The nanobody covered a largely helical face of its target, the polymerase beta nucleotidyltransferase domain-containing protein from Thermococcaceae, where exposed hydrophobic side chains lie among charged ones. Every structure and outcome here was computed, and none was confirmed by experiment.

Target sequence: MEIEEKIRKALEGHHEIIFAYLHGSFLVTEGFMDIDIAVYVDDSVRDYLEYELSLAVELERMIGKDVDVRVLNDAPPAFRYRAIKGKVILDRDPEVRLNFIERTVWEYLDYEPLERRMREEFLSSIKRV

Starting nanobody, numbered sequentially rather than by an antibody scheme: QVQLVESGGGLVQPGGSLRLSCAASGFTLSDAPLYWVRQAPGKGPEWLSHMGFKDDHKKYTDSVKGRFTISRDNAKNTLYLQMNSLKPDDTAVYYCVAFVVSPLLTRYWGQGTQVTVSS

Computed backbone of the complex, before any changes:
């Protein structure tokens, strides 16, 4: 996909990014409105809001479409969970990324009603039989 | 296709032991965060134990800590729950759950195995 490859190449030049995801409507619909990118960064990034805005401007200039950038390092568990369900587009350190997934899944389960989601997913698995 | 199949449930007396197994196919267990969850009659589901990507990344809820042990055998691609000192309150359907990471993060449930603790 041309847009995805442009994003990947741009992010590869940012050595502070340890891993990154594409997520949101870009992945699930052909009629996407915005491109949502989530990044996990090293300690050289000191101001996440400034970083998000600066990277978004850079990527929008390169691809000609609106881009939202969010830093995962301090994001709420619900957002982190949605992001990691997306597509990995950069992964410099698989161990760091997999540990982040483990922690995110654990924290997400603490924050959402397990009974409702468990019932819904169980019923969905029965339909396959 | 990803499948999780629990086994090892049954009827056991209070104080007894059982070992539950969860055989996985379609993915490698060491590549997924793993959970045991139970649902007792008339109650909501309760997560019991978690195993991360590494064997020493284990967690337990307070109600089973010290009595239950999560483990896995990577050669058999099977997750286990060793349950000791069983109580009537442990009566439930037990499920294994995996968060398969590739290609996209997806949560899978087994069909469950019944454990009944009764005299």
């Amino acid at each position: 996909m041309e847009i995805e490859e442009k994003i990947r190449k741009a992010l590869e030049g940012h050595h502070e990014i340890i891993f990154a995801y594409l997520h949101g409507s870009f992945l699930v619909t052909e009629g996407f409105m915005d491109i949502d990118i989530a990044v996990y960064v090293d300690d050289s990034v000191r101001d996440y809001l400034e970083y998000e805005l600066s990277l978004a401007v850079e990527l929008e200039r390169m691809i000609g479409k609106d881009v939202d950038v969010r830093v995962l390092n301090d994001a709420p568990p619900a957002f982190r969970y949605r992001a990691i369900k997306g597509k990995v587009i950069l992964d410099r350190d698989p161990e760091v990324r997999l540990n982040f997934i483990e922690r995110t899944v654990w924290e997400y389960l603490d924050y959402e009603p397990l009974e409702r989601r468990m019932r819904e997913e169980f019923l969905s698995s029965i339909k396959r039989v | 296709q990803v499948q999780l199949v629990e086994s090892g449930g049954g009827l056991v007396q209070p104080g007894g032991s059982l070992r539950l197994s969860c055989a996985a196919s379609g993915f490698t267990l060491s590549d997924a965060p793993l959970y045991w969850v139970r649902q007792a009659p008339g109650k909501g589901p309760e997560w019991l134990s978690h195993m991360g990507f590494k064997d020493d990344h284990k967690k337990y809820t307070d109600s089973v800590k010290g009595r239950f042990t999560i483990s896995r055998d990577n050669a058999k691609n099977t997750l286990y729950l060793q349950m000791n000192s069983l109580k009537p309150d442990d009566t439930a359907v037990y499920y294994c759950v995996a968060f398969v990471v590739s290609p996209l993060l997806t949560r899978y449930w087994g069909q469950g195995t019944q454990v009944t603790v009764s005299s």

At the outset, CDR1 and CDR2 lay along the target helix running from E95 through W106. CDR3 touched that helix and the target's I84, K85 and K87, while the framework covered its L114, M118 and E121. All edits were in the binder, and each step was compared with the best design so far.

The first step, H57N/L105W, sharply weakened predicted affinity. H57 in CDR2 had hydrogen-bonded to the target's E102, and L105 in CDR3 had rested against its I84 and K85. The variant had no reliable pose, so neither edit could be singled out, and the starting design stayed.

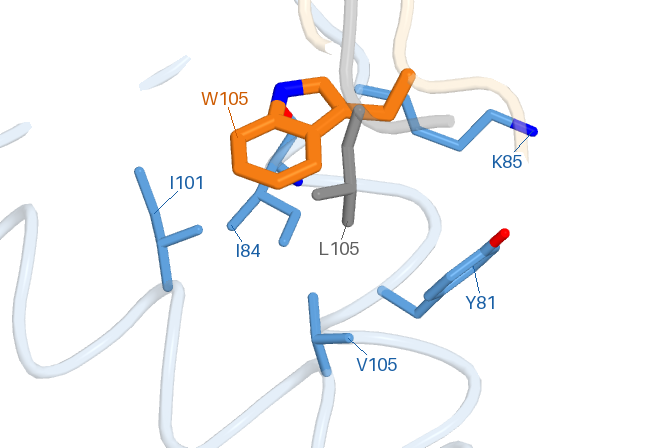
L105W is shown near target I84, K85 and I101, with the old side chain gray, the new one orange and target residues blue. In every panel, a dashed line is a polar contact in that particular model; the discussion ignores those that don't recur across predictions.

With P33I/P103E, the modelled complex formed more readily, and both edits were kept. In CDR1, proline 33 had only grazed the target's E102, whereas isoleucine lay against I101, E102 and V105. Position 103 in CDR3 made no lasting contact before or after. Fuller coverage of the helix was the likelier explanation, though the edits were not separated.

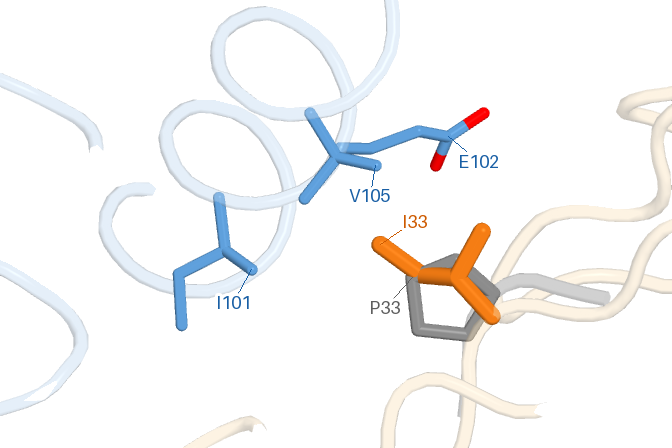
P33I is shown with target I101, E102 and V105.

H57Q/Y108G greatly reduced predicted binding and was dropped. H57 had been both touching and hydrogen-bonding to the target's E102, while the binder's Y108 in CDR3 had no stable contact. No trustworthy pose emerged. Losing the histidine may have mattered, but glycine could also have loosened the loop.

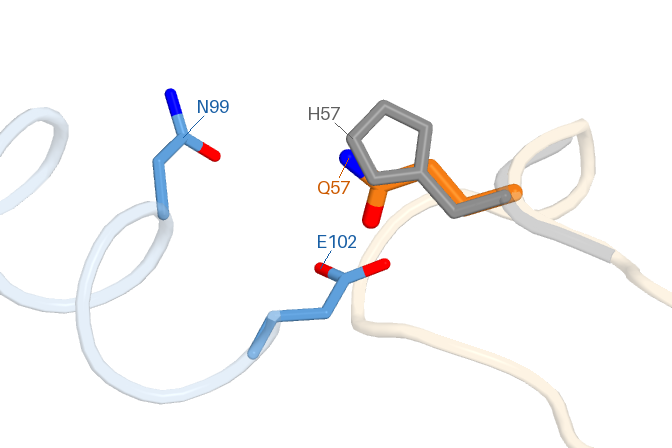
H57Q is shown near target N99 and E102, with the variant laid onto the earlier pose.

I33L/R107E improved predicted affinity and became the best design so far. Leucine 33 touched the same target residues as isoleucine. In CDR3, R107 had formed salt bridges with the target's E112 and E121, and glutamate paired instead with R117, despite sitting near the like-charged E121. This mixed patch could offer a partner to either charge, and the contacts alone did not explain the gain.

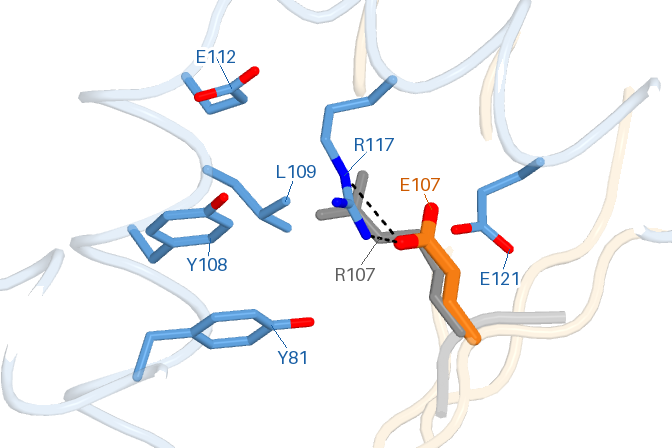
R107E is shown with target E112, R117 and E121.

Upon K54Y/E107N, the modelled complex formed less readily, and the pair was set aside. K54 in CDR2 had made a salt bridge with the target's E95, which tyrosine merely brushed. Asparagine 107 still touched the target's E121 but lost the bridge to R117. Either missing charge pair could have been responsible.

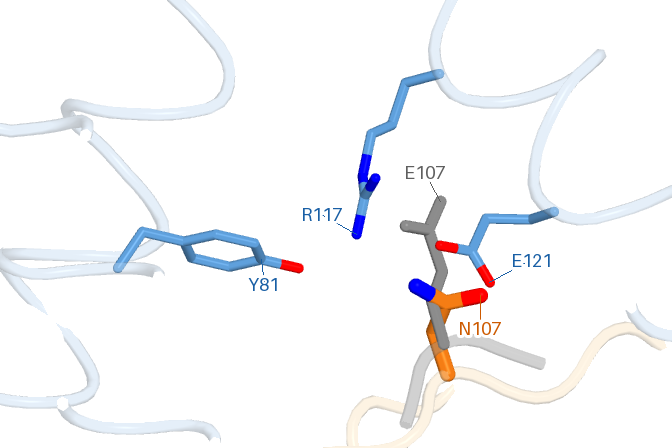
E107N is shown with target Y81, R117 and E121.

What H57Y/E107Y did was cut predicted binding steeply, so it too was discarded. It replaced the histidine bonded to the target's E102 and the glutamate paired with its R117, and the pose became uncertain. Asparagine, glutamine and tyrosine at 57 had now all coincided with that uncertainty, which suggested a need for histidine, although each came with a second edit.

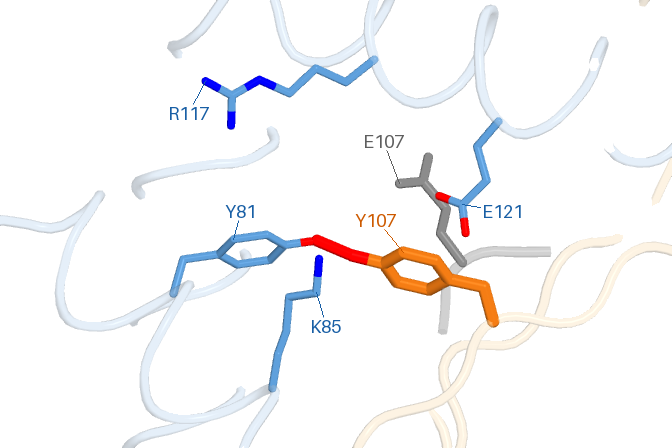
E107Y is shown with target Y81, K85, R117 and E121.

H50S, made alone in CDR2, improved predicted affinity and was carried forward. Histidine had hydrogen-bonded to the target's E102 and leaned on W106, whereas serine hydrogen-bonded to W106 itself. The pose shifted, the binder's K59 gained a salt bridge to the target's D110, and the binder's V101 regained contact with target L98. The smaller side chain probably let the nanobody settle more snugly against the helix.

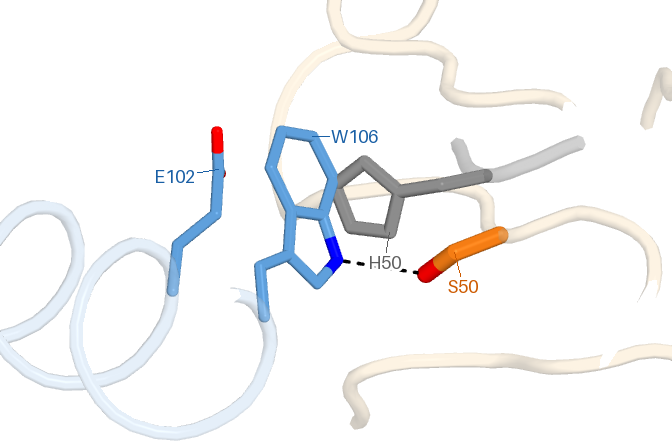
H50S is shown with target E102 and W106.

With L33P/S50H, the modelled complex formed less readily, so L33 and S50 stayed. Leucine had covered the target's E102, V105 and W106, but proline only skimmed I101 and V105. Histidine touched target W106 without serine's hydrogen bond, and the binder lost its new links to target D110 and L98. Restoring these starting residues thus supported the earlier readings.

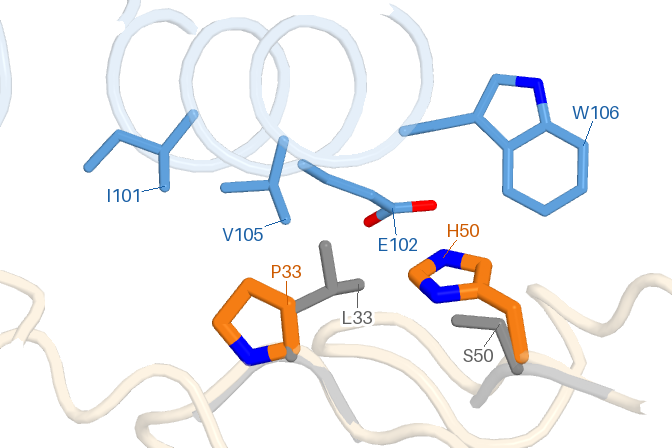
L33P/S50H is shown with target I101, E102, V105 and W106, the earlier binder laid onto the new pose.

F53K/L105V reduced predicted binding heavily and was not kept. F53 in CDR2 had spread over the target's L98, I101 and E102, with a backbone hydrogen bond to E102, and lysine retained only L98. Valine 105 held the target's I84 and I101 but lost K85. The pose shifted and the S50 hydrogen bond disappeared, as might follow from shrinking the hydrophobic surface in both loops.

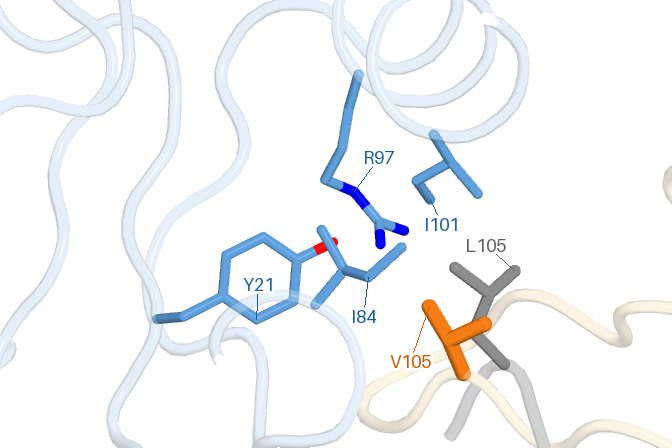
L105V is shown with target Y21, I84, R97 and I101, the earlier binder laid onto the new pose.

L104P/L105D, in CDR3, greatly weakened predicted affinity and was rejected. Position 104 made only glancing contact as leucine or proline. L105, however, had nestled against the target's I84, K85 and I101 and made a backbone hydrogen bond to K85, while aspartate scarcely reached the surface. A carboxylate presumably suited this greasy spot poorly, and proline may also have distorted the loop.

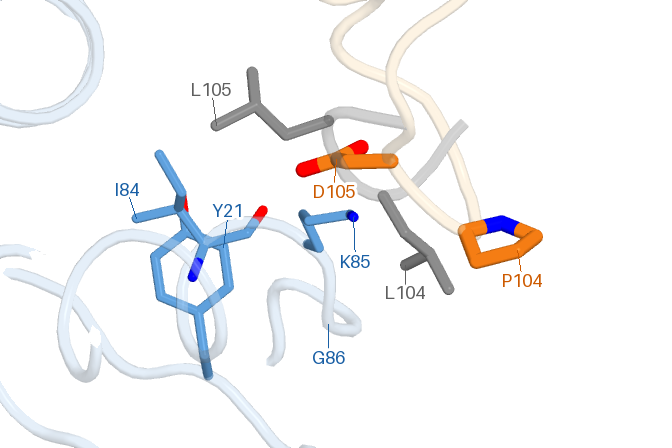
L104P/L105D is shown with target Y21, I84, K85 and G86, the earlier binder laid onto the new pose.

Upon L33R/G52E, the modelled complex formed far less readily, and neither edit survived. The nanobody adopted a different pose. Arginine 33 traded leucine's packing for salt bridges to the target's E102 and E115. Glutamate 52 in CDR2, replacing a glycine that lay just by target E102 and W106, ended up near the like-charged E115. The original seat apparently could not accommodate these long, charged side chains together.

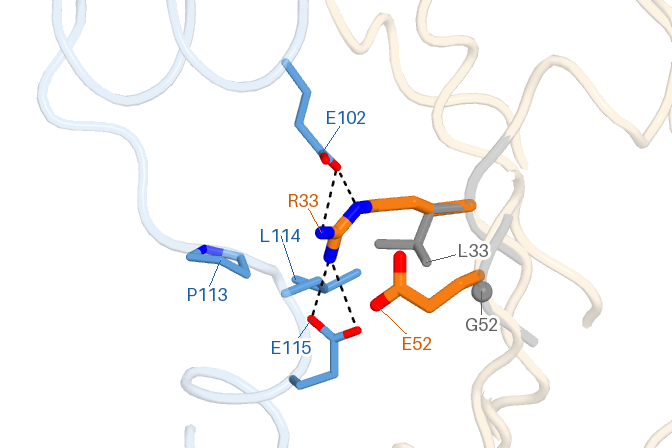
L33R/G52E is shown with target E102, L114 and E115, the earlier binder laid onto the new pose.

L33I/L104T boosted predicted binding and became the best design so far. Isoleucine 33 touched the target's I101 in place of W106, keeping E102 and V105. Where leucine 104 had made little contact, threonine hydrogen-bonded to the backbone of target K85 and G86. The binder's E103 also came against target K87 and bonded backbone to backbone with V88. Threonine's hydroxyl plausibly pinned CDR3 to this strand edge, though it was not tested alone.

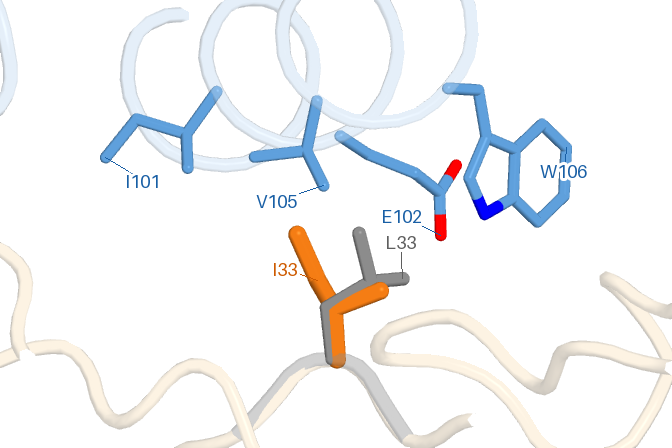
L33I is shown with target I101, E102, V105 and W106, the earlier binder laid onto the new pose.

G52L/E107Q markedly weakened predicted affinity and was dropped. Leucine 52 pressed against the target's E102, and glutamine 107 lost the salt bridge to its R117. The pose shifted, separating I33 from target V105 and swapping the S50 hydrogen bond from target W106 to E102. As with glutamate, a side chain at 52 may have crowded the helix.

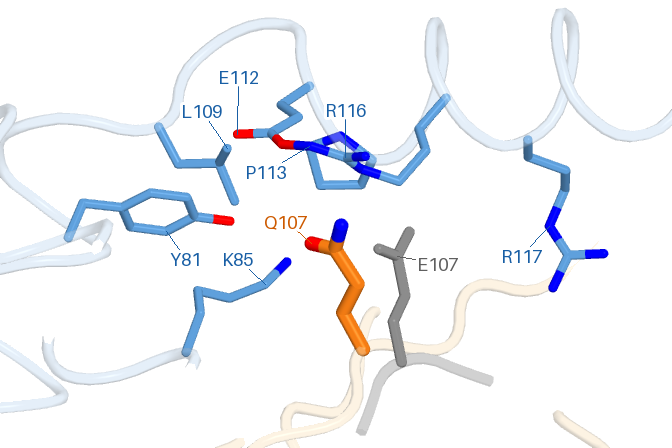
E107Q is shown with target Y81, K85, P113 and R117.

With Y35W/L105D, the modelled complex formed much less readily, and the best design so far stood. Y35 in CDR1 had touched the target's W106 and L109, and tryptophan touched V105 and L109 instead. Aspartate 105 held no lasting contact, and T104 lost its hydrogen bonds to the target backbone. Aspartate again looked unsuitable, which left tryptophan's own effect unclear.

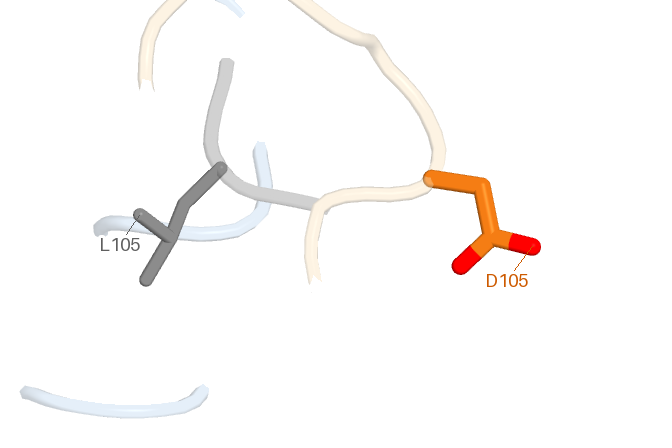
L105D is shown with the earlier binder laid onto the new pose and no target residue drawn.

V101Q/E107Y lowered predicted binding substantially and was discarded. The binder's V101 in CDR3 had sat against the target's L98 and I101, which glutamine only grazed. Tyrosine 107 hydrogen-bonded to target E121 but gave up R117, and the bonds to the backbone of target K85 and V88 went too. The new hydrogen bond seemed poor compensation for these losses.

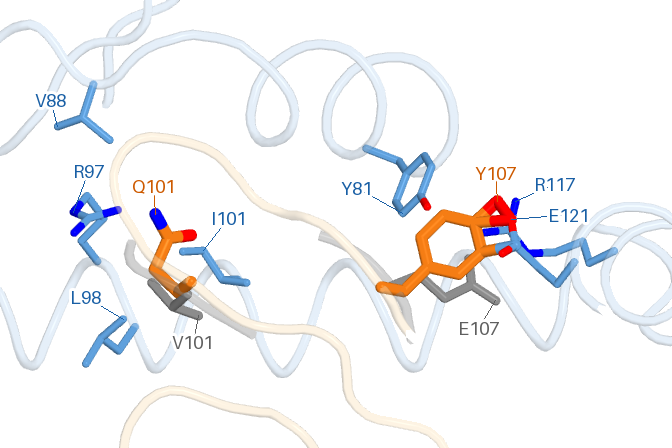
V101Q/E107Y is shown with target L98, I101, R117 and E121.

T104I/E107T weakened predicted affinity, so T104 and E107 remained. Isoleucine 104 leaned on the target's K87 but had no hydroxyl to bond with the backbone of K85 and G86. Threonine 107 could not form the salt bridge to target R117 and made only fleeting contacts. Either loss could account for the decline.

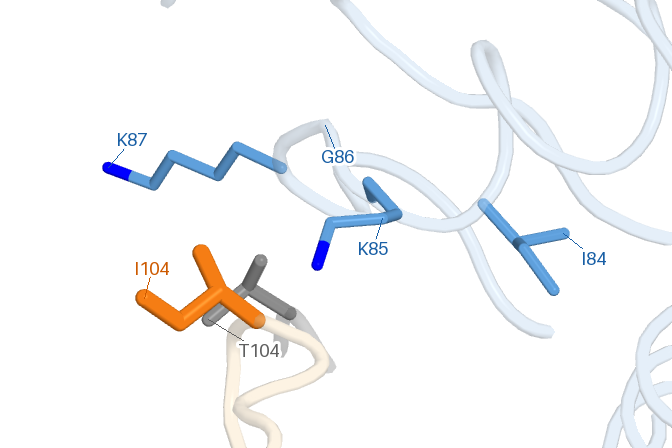
T104I is shown with target I84, K85, G86 and K87.

Upon F53R/E103Q, the modelled complex formed far less readily, and the pair was not adopted. Arginine 53 kept the target's L98 and the backbone hydrogen bond to E102, but lost the ring's packing against I101 and E102. Glutamine 103 retained the backbone bond to target V88 while leaving K87. Echoing the lysine variant, this suggested that a flexible cation was a poor substitute for phenylalanine.

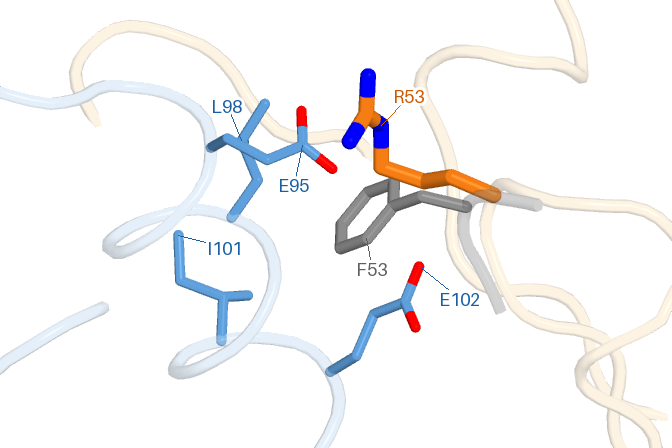
F53R is shown with target E95, L98, I101 and E102.

V101T/L105V reduced predicted binding and was left behind. Threonine 101, though shaped like valine, hardly touched the target's L98 and I101, perhaps because its hydroxyl suited them poorly. Valine 105 contacted the target's I84 and I101 and bonded backbone to backbone with I84, but again lost leucine's hold on K85.

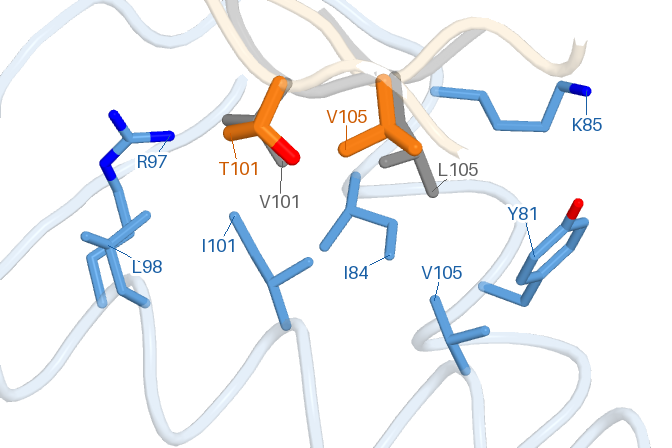
V101T/L105V is shown with target I84, K85, L98 and I101.

The best design overall was therefore the one reached with L33I/L104T. It differed from the start by P33I/H50S/P103E/L104T/R107E, had a confidently modelled interface, and was predicted to bind far better.

Final sequence: QVQLVESGGGLVQPGGSLRLSCAASGFTLSDAILYWVRQAPGKGPEWLSSMGFKDDHKKYTDSVKGRFTISRDNAKNTLYLQMNSLKPDDTAVYYCVAFVVSETLTEYWGQGTQVTVSS

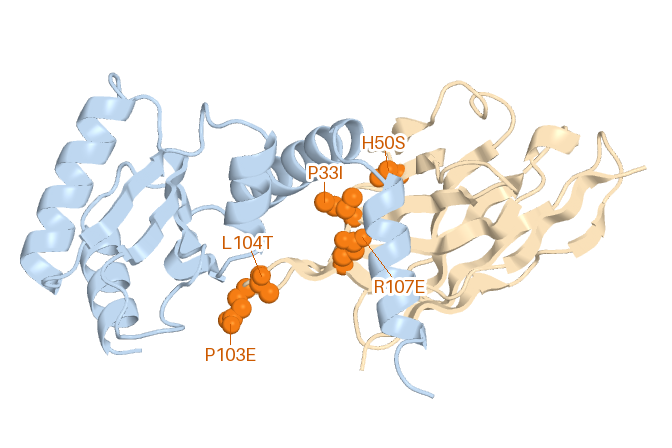
The whole final complex is shown with the target pale blue, the binder pale orange and side chains that differ from the start as orange spheres.

Taken together, the predictions favored hydrophobic cover for the target's L98, I101 and V105, supplied by isoleucine or leucine at binder position 33, phenylalanine at 53 and valine at 101, with leucine at 105 against target I84 and K85. The binder's Y35, F99 and framework extended that cover over target L109, L114 and M118. Around it, the predictions favored well-placed polar groups: a small serine at 50 for target W106, histidine at 57 for E102, threonine at 104 for the K85 and G86 backbone, and glutamate at 107 for R117. They disfavored charged or polar replacements at the hydrophobic positions, large side chains at 52, and losing H57 or E107. Only H50S was tested alone, so the other preferences were inferred from paired edits.